# Reading an antibody interface on a helix-turn-helix protein

An arginine projects from a helix of the target, a DNA-binding helix-turn-helix protein, with nonpolar side chains nearby and a two-glycine turn just beyond it. The binder is an antibody Fv. Both structures and outcomes are computed rather than measured, so read every effect on binding as a prediction.

Target sequence: MTLREWMAREGLSNQDMGQRLGRAANSVSRWRNGTRLPRPSDLVAIARVTGGEVTANDFFHAPRSGSIQPAQVA

Starting design: VH: QVQLVQSGAEVKKPGSSVKVSCKASGDSISNLAISWVRQAPGQGLEWMGGIIPRNGRTNYAPKFQDTVTITADKSTNTVYMEMRSLRSEDTAVYYCASDWLLFPPEVSRQPWGQGTLVTVSS VL: QSALTQPASVSGSPGQSITISCTGTSSDVGGYQLISWYQQHPGKAPKLMIFDDSKRPSGVSNRFSGSKSGNTASLTISGLQVEDEADYYCSSYNLITEYTVFGGGTKLTVL

Computed backbone of the complex, before any changes:
Amino acid sequence: MTLREWMAREGLSNQDMGQRLGRAANSVSRWRNGTRLPRPSDLVAIARVTGGEVTANDFFHAPRSGSIQPAQVA
Amino acid sequence: QVQLVQSGAEVKKPGSSVKVSCKASGDSISNLAISWVRQAPGQGLEWMGGIIPRNGRTNYAPKFQDTVTITADKSTNTVYMEMRSLRSEDTAVYYCASDWLLFPPEVSRQPWGQGTLVTVSS
Amino acid sequence: QSALTQPASVSGSPGQSITISCTGTSSDVGGYQLISWYQQHPGKAPKLMIFDDSKRPSGVSNRFSGSKSGNTASLTISGLQVEDEADYYCSSYNLITEYTVFGGGTKLTVL
Repeated sequence: MTLREWMAREGLSNQDMGQRLGRAANSVSRWRNGTRLPRPSDLVAIARVTGGEVTANDFFHAPRSGSIQPAQVA
Repeated sequence: QVQLVQSGAEVKKPGSSVKVSCKASGDSISNLAISWVRQAPGQGLEWMGGIIPRNGRTNYAPKFQDTVTITADKSTNTVYMEMRSLRSEDTAVYYCASDWLLFPPEVSRQPWGQGTLVTVSS
Repeated sequence: QSALTQPASVSGSPGQSITISCTGTSSDVGGYQLISWYQQHPGKAPKLMIFDDSKRPSGVSNRFSGSKSGNTASLTISGLQVEDEADYYCSSYNLITEYTVFGGGTKLTVL
């Protein structure tokens, strides 16, 4: 599931998720909206906080809002 | 403390199937990620695939994608690996293991089952 | 799948330090791979010694350390002991493909 879907299910704001990840809320906003890709260490943190429900493939293979396209992931 | 206990050894003929079980205790499989790894006699470790039981998501090494199916039964806290169209080169010890990547290890968590020997011979 | 290359064997004397290398191809080594190391004694399941390139699980001796530089990961065992004699495997988890690959294994002999 996408980070957006996961956060919506858990009722988490960008700030709430940022506190769980040890990351800034604006970084979470950009990852959720698809305007920036998480770095490897961020992907690991997201996967661990979400119990594996959100992984790297949820950022690279699904359509996202903003300018990032699947071909840019490869 | 998490423990993984596997089903017993099996002897199979070429062309048949085998289904190995991996029962977890000490935690729900919904809090784990489980991989399957095999080791032929005298050989190294080979990753076959894995499952995230919480959502049923699976991933397979390309070599095994057409012959291996990994499933989870949350009601019995058990993960299964089924391998079809067995050949003699599939003779190996098959391990289930908790994936440390998604759930960082603690001293009390056991990441590997004891192994299941599957022998494929005519 | 790409293979991780390890030396087939290494040896050392008690008290010495040894290093086991694990090299991937250029197509498999980058920031999106996490390296683990496993110890396996004969007839036993593997035991995790290092994860996330360099972290030790609780209960693993600090004599074991891991590092990664370029396309090579290394396991270093300091203060070598007879019970360290075992097979050692590196593994690589690719965050994008979600595949794991194992190295061919290294037999450590303590002389």

Numbering runs sequentially along each chain, without an antibody numbering scheme. Binder residues are marked heavy or light, and all others belong to the target. Each variant is compared with the parent sequence, the best design up to that point.

At the start, the arginine, R48, forms a salt bridge with light D52 and a backbone hydrogen bond with heavy L101. The light chain covers P40, L43, V44 and F60 and hydrogen-bonds to T55 and N57.

## Around the arginine and the glycine turn

What follows from heavy R54->P / light F51->Q?

Prediction: The variant comes out behind in the prediction, and the parent stays. In CDR-H2, heavy R54 only grazes the turn, whereas proline packs against G52 and E53. Either framework residue at light 51 just brushes R48. The pose shifts and heavy L102 leaves G52, perhaps because the rigid proline reshapes its loop.

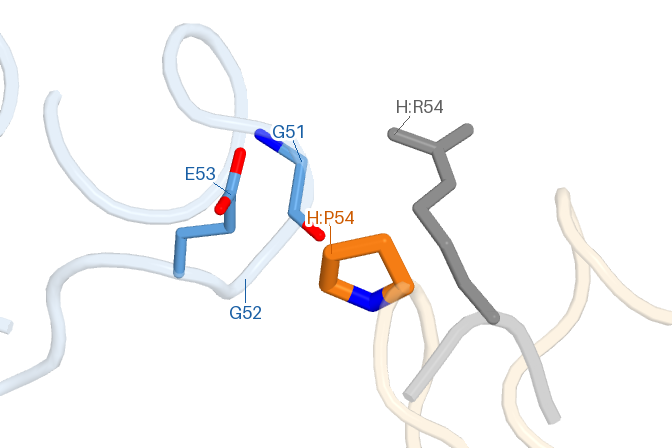
Heavy R54->P near target G51, G52 and E53, with the old binder laid onto the new pose, the old side chain gray, the new one orange and target residues blue. Each close-up shows one of several predicted models, with close polar atoms joined by dashes; the text follows the consensus of the predictions, so the two can differ.

How does heavy R57->K / heavy P104->I compare?

Prediction: Predicted affinity is about the same, so neither swap is kept. Lysine preserves the positive charge at heavy 57 and its glancing contact with target T55. In CDR-H3, the swap at heavy 104 gives up only a faint touch on R48.

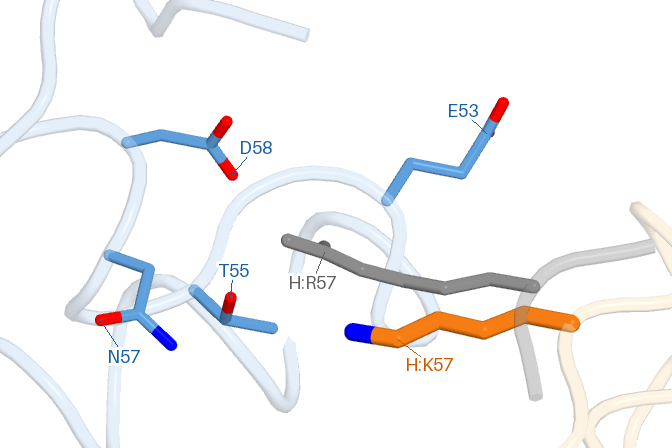
Heavy R57->K beside target E53, T55, N57 and D58.

What happens with heavy F103->H / light D52->A?

Prediction: The variant is roughly level in the prediction and is not adopted. Heavy 103 has no lasting contact either way, while alanine removes the salt bridge to R48. The pose moves: light L34 and light L95 leave V44, heavy L101 settles on V44 and A47, and heavy R54 meets G51. This new packing may offset the losses.

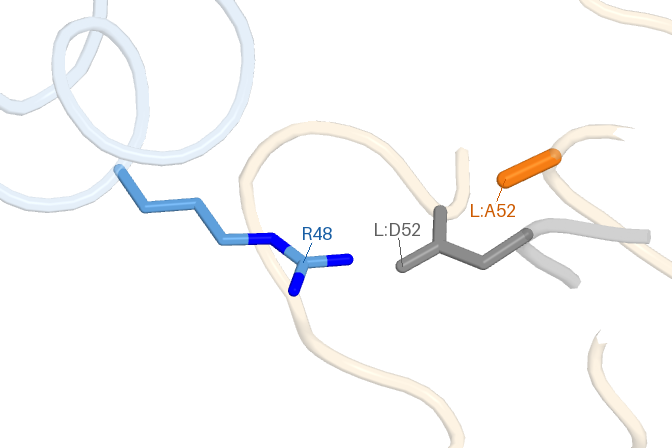
Light D52->A with target R48.

## The light-chain loops and the nonpolar patch

Where does heavy L102->M / light E98->M land?

Prediction: Predicted affinity decreases, and the parent is retained. In CDR-L3, light E98 hydrogen-bonds to target T55 and N57, bonds that methionine does not replace. Heavy 102 moves its packing from G52 to G51, and heavy L101 loses its backbone bond to R48. Either set of changes could be responsible.

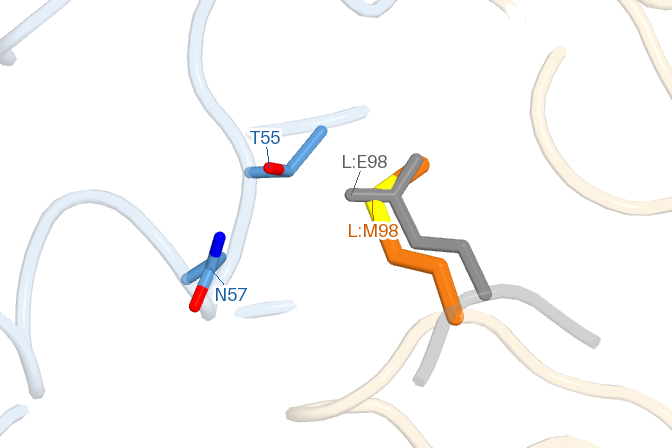
Light E98->M beside target T55 and N57.

What is the effect of light G31->N / light I96->F?

Prediction: Predicted affinity is higher, and both swaps enter the parent sequence. Light F96 keeps the backbone bond to N57 and the packing on F60, and its larger ring also reaches A56. Light 31 still only skims P40. Elsewhere, heavy W100 gains packing on R48, while heavy L102 leaves G52 and light L95 leaves P40. Wider nonpolar coverage may help, but neither swap is tested alone.

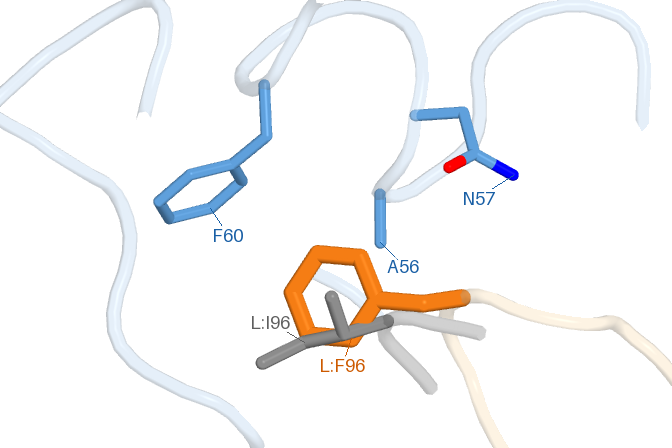
Light I96->F with target A56, N57 and F60.

How does light L95->F / light F96->D fare?

Prediction: Predicted affinity is far lower, and the variant is dropped. In the parent, light L95 rests on V44 and light F96 on A56 and F60. The variant cannot be placed reliably, so its contacts are unknown. Putting a charge against a nonpolar patch is a plausible cost, as is crowding from the new ring.

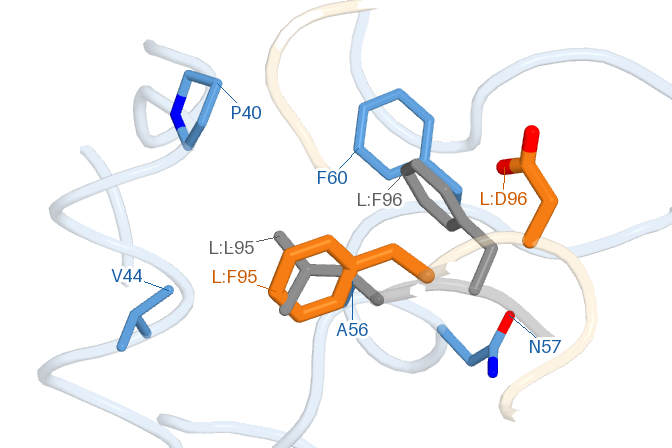
Light L95->F / light F96->D, laid onto the earlier design's pose, with target P40, V44, A56, N57 and F60.

What comes of heavy F103->L / light L34->T?

Prediction: This pair falls behind in the prediction and is set aside. Heavy 103 brushes R48 before and after. In CDR-L1, light L34 packs against V44, which the shorter, more polar threonine hardly reaches. That lost nonpolar contact is the likelier cause.

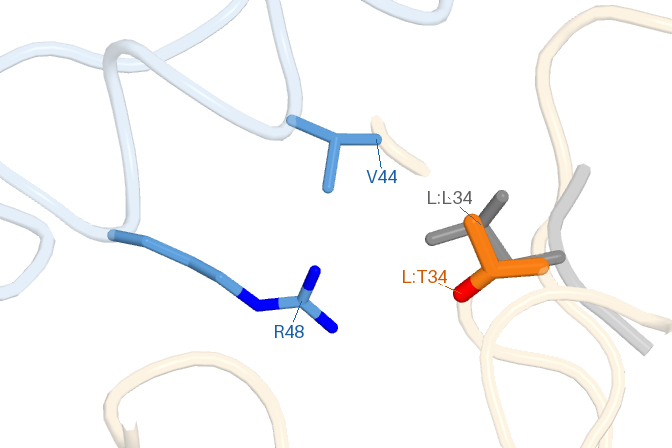
Light L34->T near target V44 and R48.

What does heavy S28->T / light E98->N do?

Prediction: Predicted affinity is lower, so the parent stands. Heavy 28 makes no stable contact in either form. Light E98 bonds to N57, but the shorter, neutral asparagine merely grazes target T55, and heavy W100 loses its packing on R48. Together with the methionine variant, this suggests that glutamate's reach and carboxylate suit this spot.

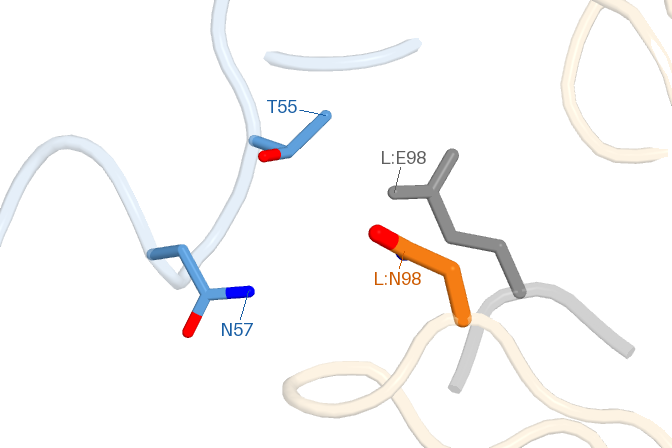
Light E98->N beside target T55 and N57.

## CDR-H2 at the glycine turn

How does heavy I52->N / heavy L102->S turn out?

Prediction: Predicted affinity increases, making this the parent sequence. Heavy I52 only skims G51 and G52, whereas asparagine hydrogen-bonds to the backbone of G51, which has no side chain to shield it. Serine gives up the packing that heavy L102 has on G51, and heavy R54 now packs there. Heavy W100 gains A47 and takes over from heavy L101 in making a backbone bond to R48. The gain may come from this whole rearrangement.

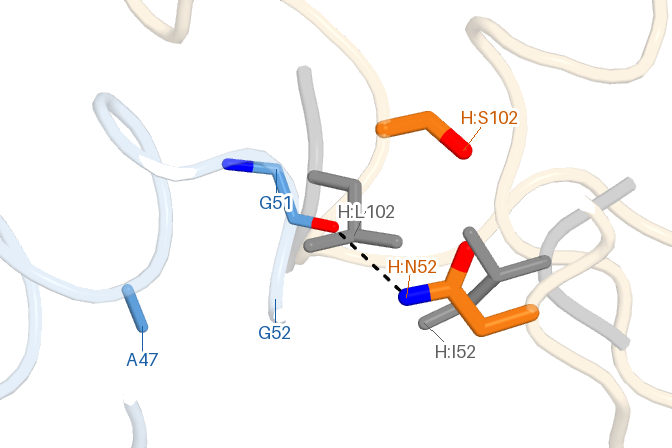
Heavy I52->N / heavy L102->S with target A47, G51 and G52.

What follows from heavy R54->T / heavy P105->Y?

Prediction: The variant comes out far behind in the prediction and is discarded. Heavy R54 lies against G51, while threonine only brushes E53, and the pose shifts. Heavy 105 has no lasting contact either way, though replacing proline could alter the shape of CDR-H3.

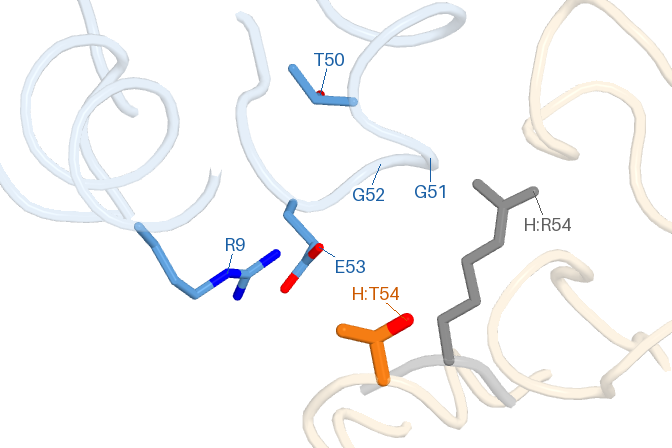
Heavy R54->T near target T50, G51, G52 and E53.

Where does heavy A33->G / heavy N55->T land?

Prediction: It comes out ahead in the prediction, and both swaps are carried forward. Heavy N55 barely reaches G52 and E53, whereas the branched threonine packs against E53. Heavy L101 also gains G51. Heavy 33 makes no steady contact, so any contribution from glycine is probably indirect.

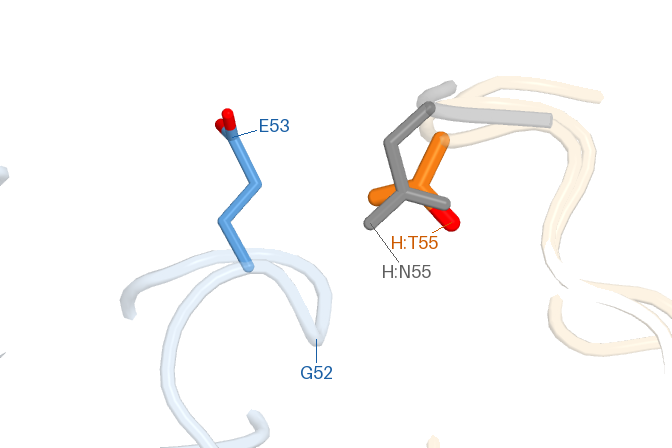
Heavy N55->T beside target G52 and E53.

## The helix face and its borders

What happens with light D52->S / light T97->S?

Prediction: Predicted affinity decreases sharply, and the parent stays. Serine at light 52 trades the R48 salt bridge for a hydrogen bond, while light 97 remains out of steady contact. Heavy W100, heavy P105 and light F51 close around R48, and heavy L101 leaves G51. The charge pair may matter in this parent, although the earlier alanine variant loses it without a clear penalty in a shifted pose.

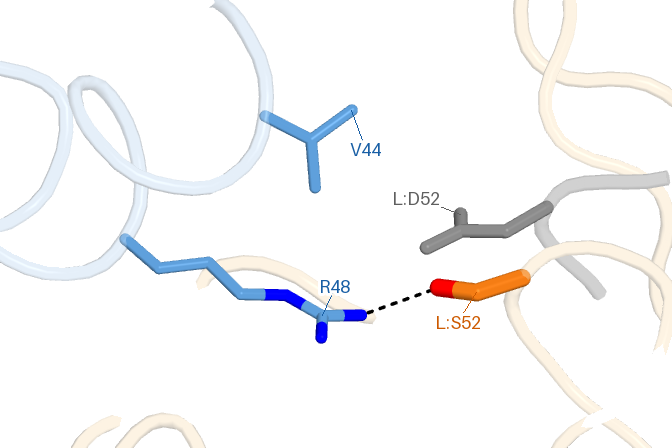
Light D52->S with target V44 and R48.

How does heavy F103->Q / light F96->N compare?

Prediction: Predicted affinity is much lower, so neither swap is kept. In this parent, heavy F103 makes a backbone bond to R48, which fades to a slight touch with glutamine. Light N96 retains N57 and F60 but loses the ring's contacts with A56 and I68. The pose shifts and heavy L101 leaves G51. A polar group probably suits the F60 patch poorly, though both swaps may contribute.

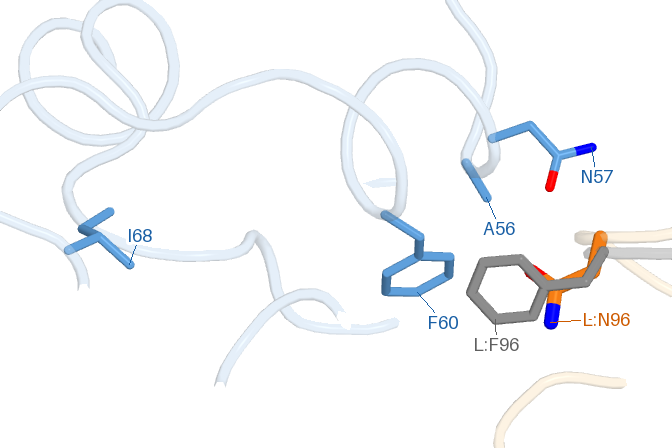
Light F96->N with target A56, N57, F60 and I68.

What is the effect of heavy L101->I / light L34->F?

Prediction: The pair finishes far behind in the prediction and is dropped. Heavy L101 covers A47, G51 and G52, while isoleucine, branched closer to the backbone, only grazes R48. Light F34 adds P40 to its V44 contact, but the pose shifts and light Y32 leaves L43. A salt bridge from heavy R54 to E53 and new packing by heavy W100 and light L95 apparently fail to compensate.

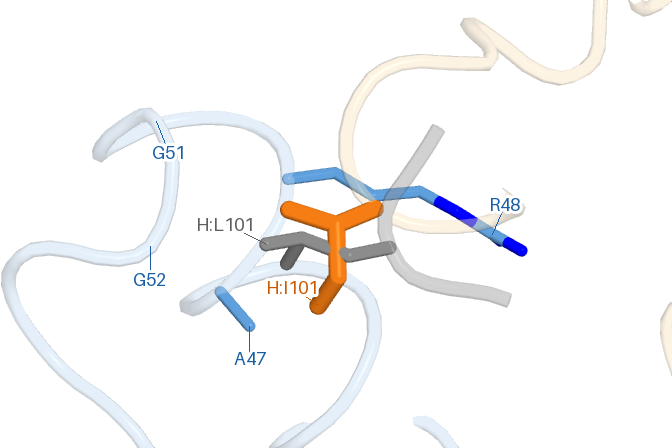
Heavy L101->I near target A47, R48, G51 and G52.

What comes of heavy N52->I / light S27->Y?

Prediction: Predicted affinity hardly changes, and the parent is retained. Isoleucine exchanges the hydrogen bond to G51 for packing on G52, and light 27 has no stable contact in either form. Heavy R54 pairs with E53 and light L95 gains P40, while light Y32 loses L43. The asparagine's bond therefore looks replaceable and may not explain the earlier gain.

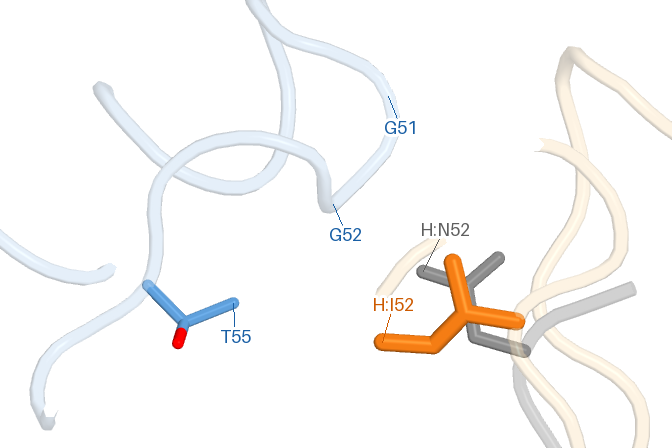
Heavy N52->I beside target G51, G52 and T55.

How does light L34->W / light F51->Q fare?

Prediction: Predicted affinity is far lower, leaving the parent in place. Tryptophan keeps V44 and adds S41, while light 51 still just brushes R48. Heavy F103 gains G51, but light Y32 loses L43. A large ring may fit poorly at light 34, though the contacts do not explain a drop this big and the glutamine could share the blame.

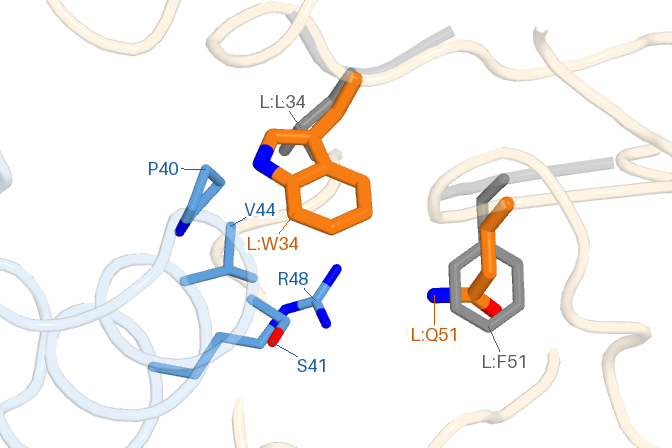
Light L34->W / light F51->Q with target P40, S41, V44 and R48.

## CDR-L3 beside target F60

What does light F96->L / light T97->Y do?

Prediction: The variant about ties in the prediction and is not adopted. Leucine keeps the N57 backbone bond and F60 packing but gives up A56 and I68. Light Y32 gains F60, and light 97 still makes no lasting contact. A smaller nonpolar side chain seems adequate at light 96.

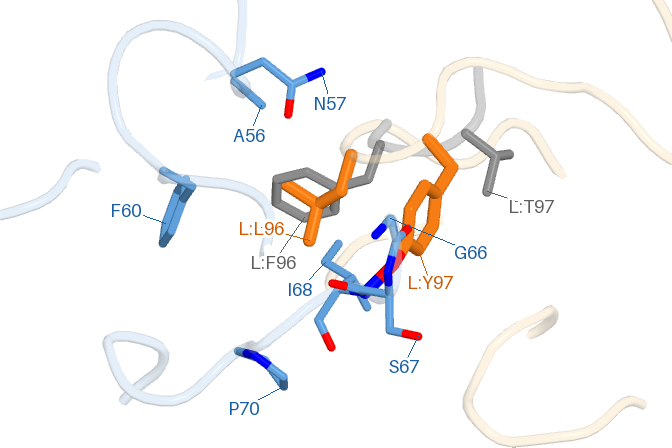
Light F96->L / light T97->Y near target A56, N57, F60 and I68.

How does light F96->I / light Y99->K turn out?

Prediction: Predicted affinity is essentially unchanged, so the parent stays. Isoleucine also holds N57 and F60 without A56 or I68, and light 99 has no steady contact before or after. This suggests that nonpolar character matters more at light 96 than the ring itself.

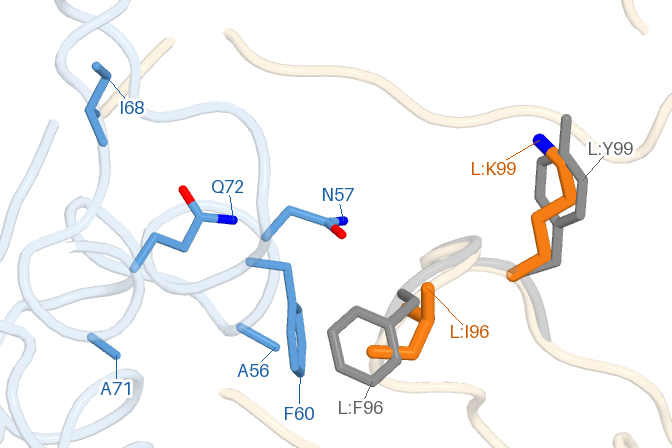
Light F96->I / light Y99->K near target A56, N57, F60 and I68.

## The interface as a whole

The best design carries heavy A33->G / I52->N / N55->T / L102->S and light G31->N / I96->F. Its predicted affinity is far higher than that of the starting design, and its interface is modelled with confidence.

Final design: VH: QVQLVQSGAEVKKPGSSVKVSCKASGDSISNLGISWVRQAPGQGLEWMGGINPRTGRTNYAPKFQDTVTITADKSTNTVYMEMRSLRSEDTAVYYCASDWLSFPPEVSRQPWGQGTLVTVSS VL: QSALTQPASVSGSPGQSITISCTGTSSDVGNYQLISWYQQHPGKAPKLMIFDDSKRPSGVSNRFSGSKSGNTASLTISGLQVEDEADYYCSSYNLFTEYTVFGGGTKLTVL

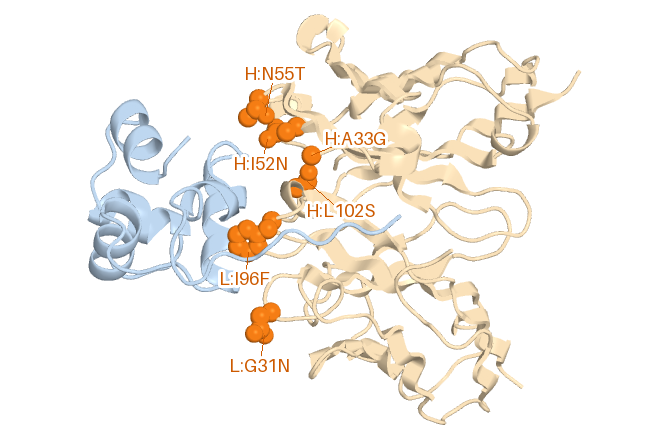
The whole final complex, with the target pale blue, the binder pale orange and side chains that differ from the start as orange spheres.

Because the swaps come in pairs, preferences at single positions are inferences. On the nonpolar patch, the predictions favor phenylalanine, leucine or isoleucine at light 96, packed against F60 with a backbone bond to N57. They favor leucine at light 34 against V44, with light Y32 and light L95 covering the same helix face.

Around R48, the favored design makes backbone bonds through heavy W100 and heavy F103 and keeps an aspartate at light 52, although one variant manages without that charge. At the glycine turn, the predictions favor leucine at heavy 101, arginine at heavy 54 and threonine at heavy 55, alongside small residues at heavy 33 and heavy 102. Heavy 52 accepts either asparagine or isoleucine. Glutamate is preferred at light 98, though its early hydrogen bonds are not among the final design's main contacts.

The predictions argue against aspartate or asparagine at light 96, threonine or a bulky ring at light 34, and replacing heavy R54 or heavy L101. They favor preserving the existing fit on the helix and turn, since added contacts elsewhere often fail to make up for disturbing it.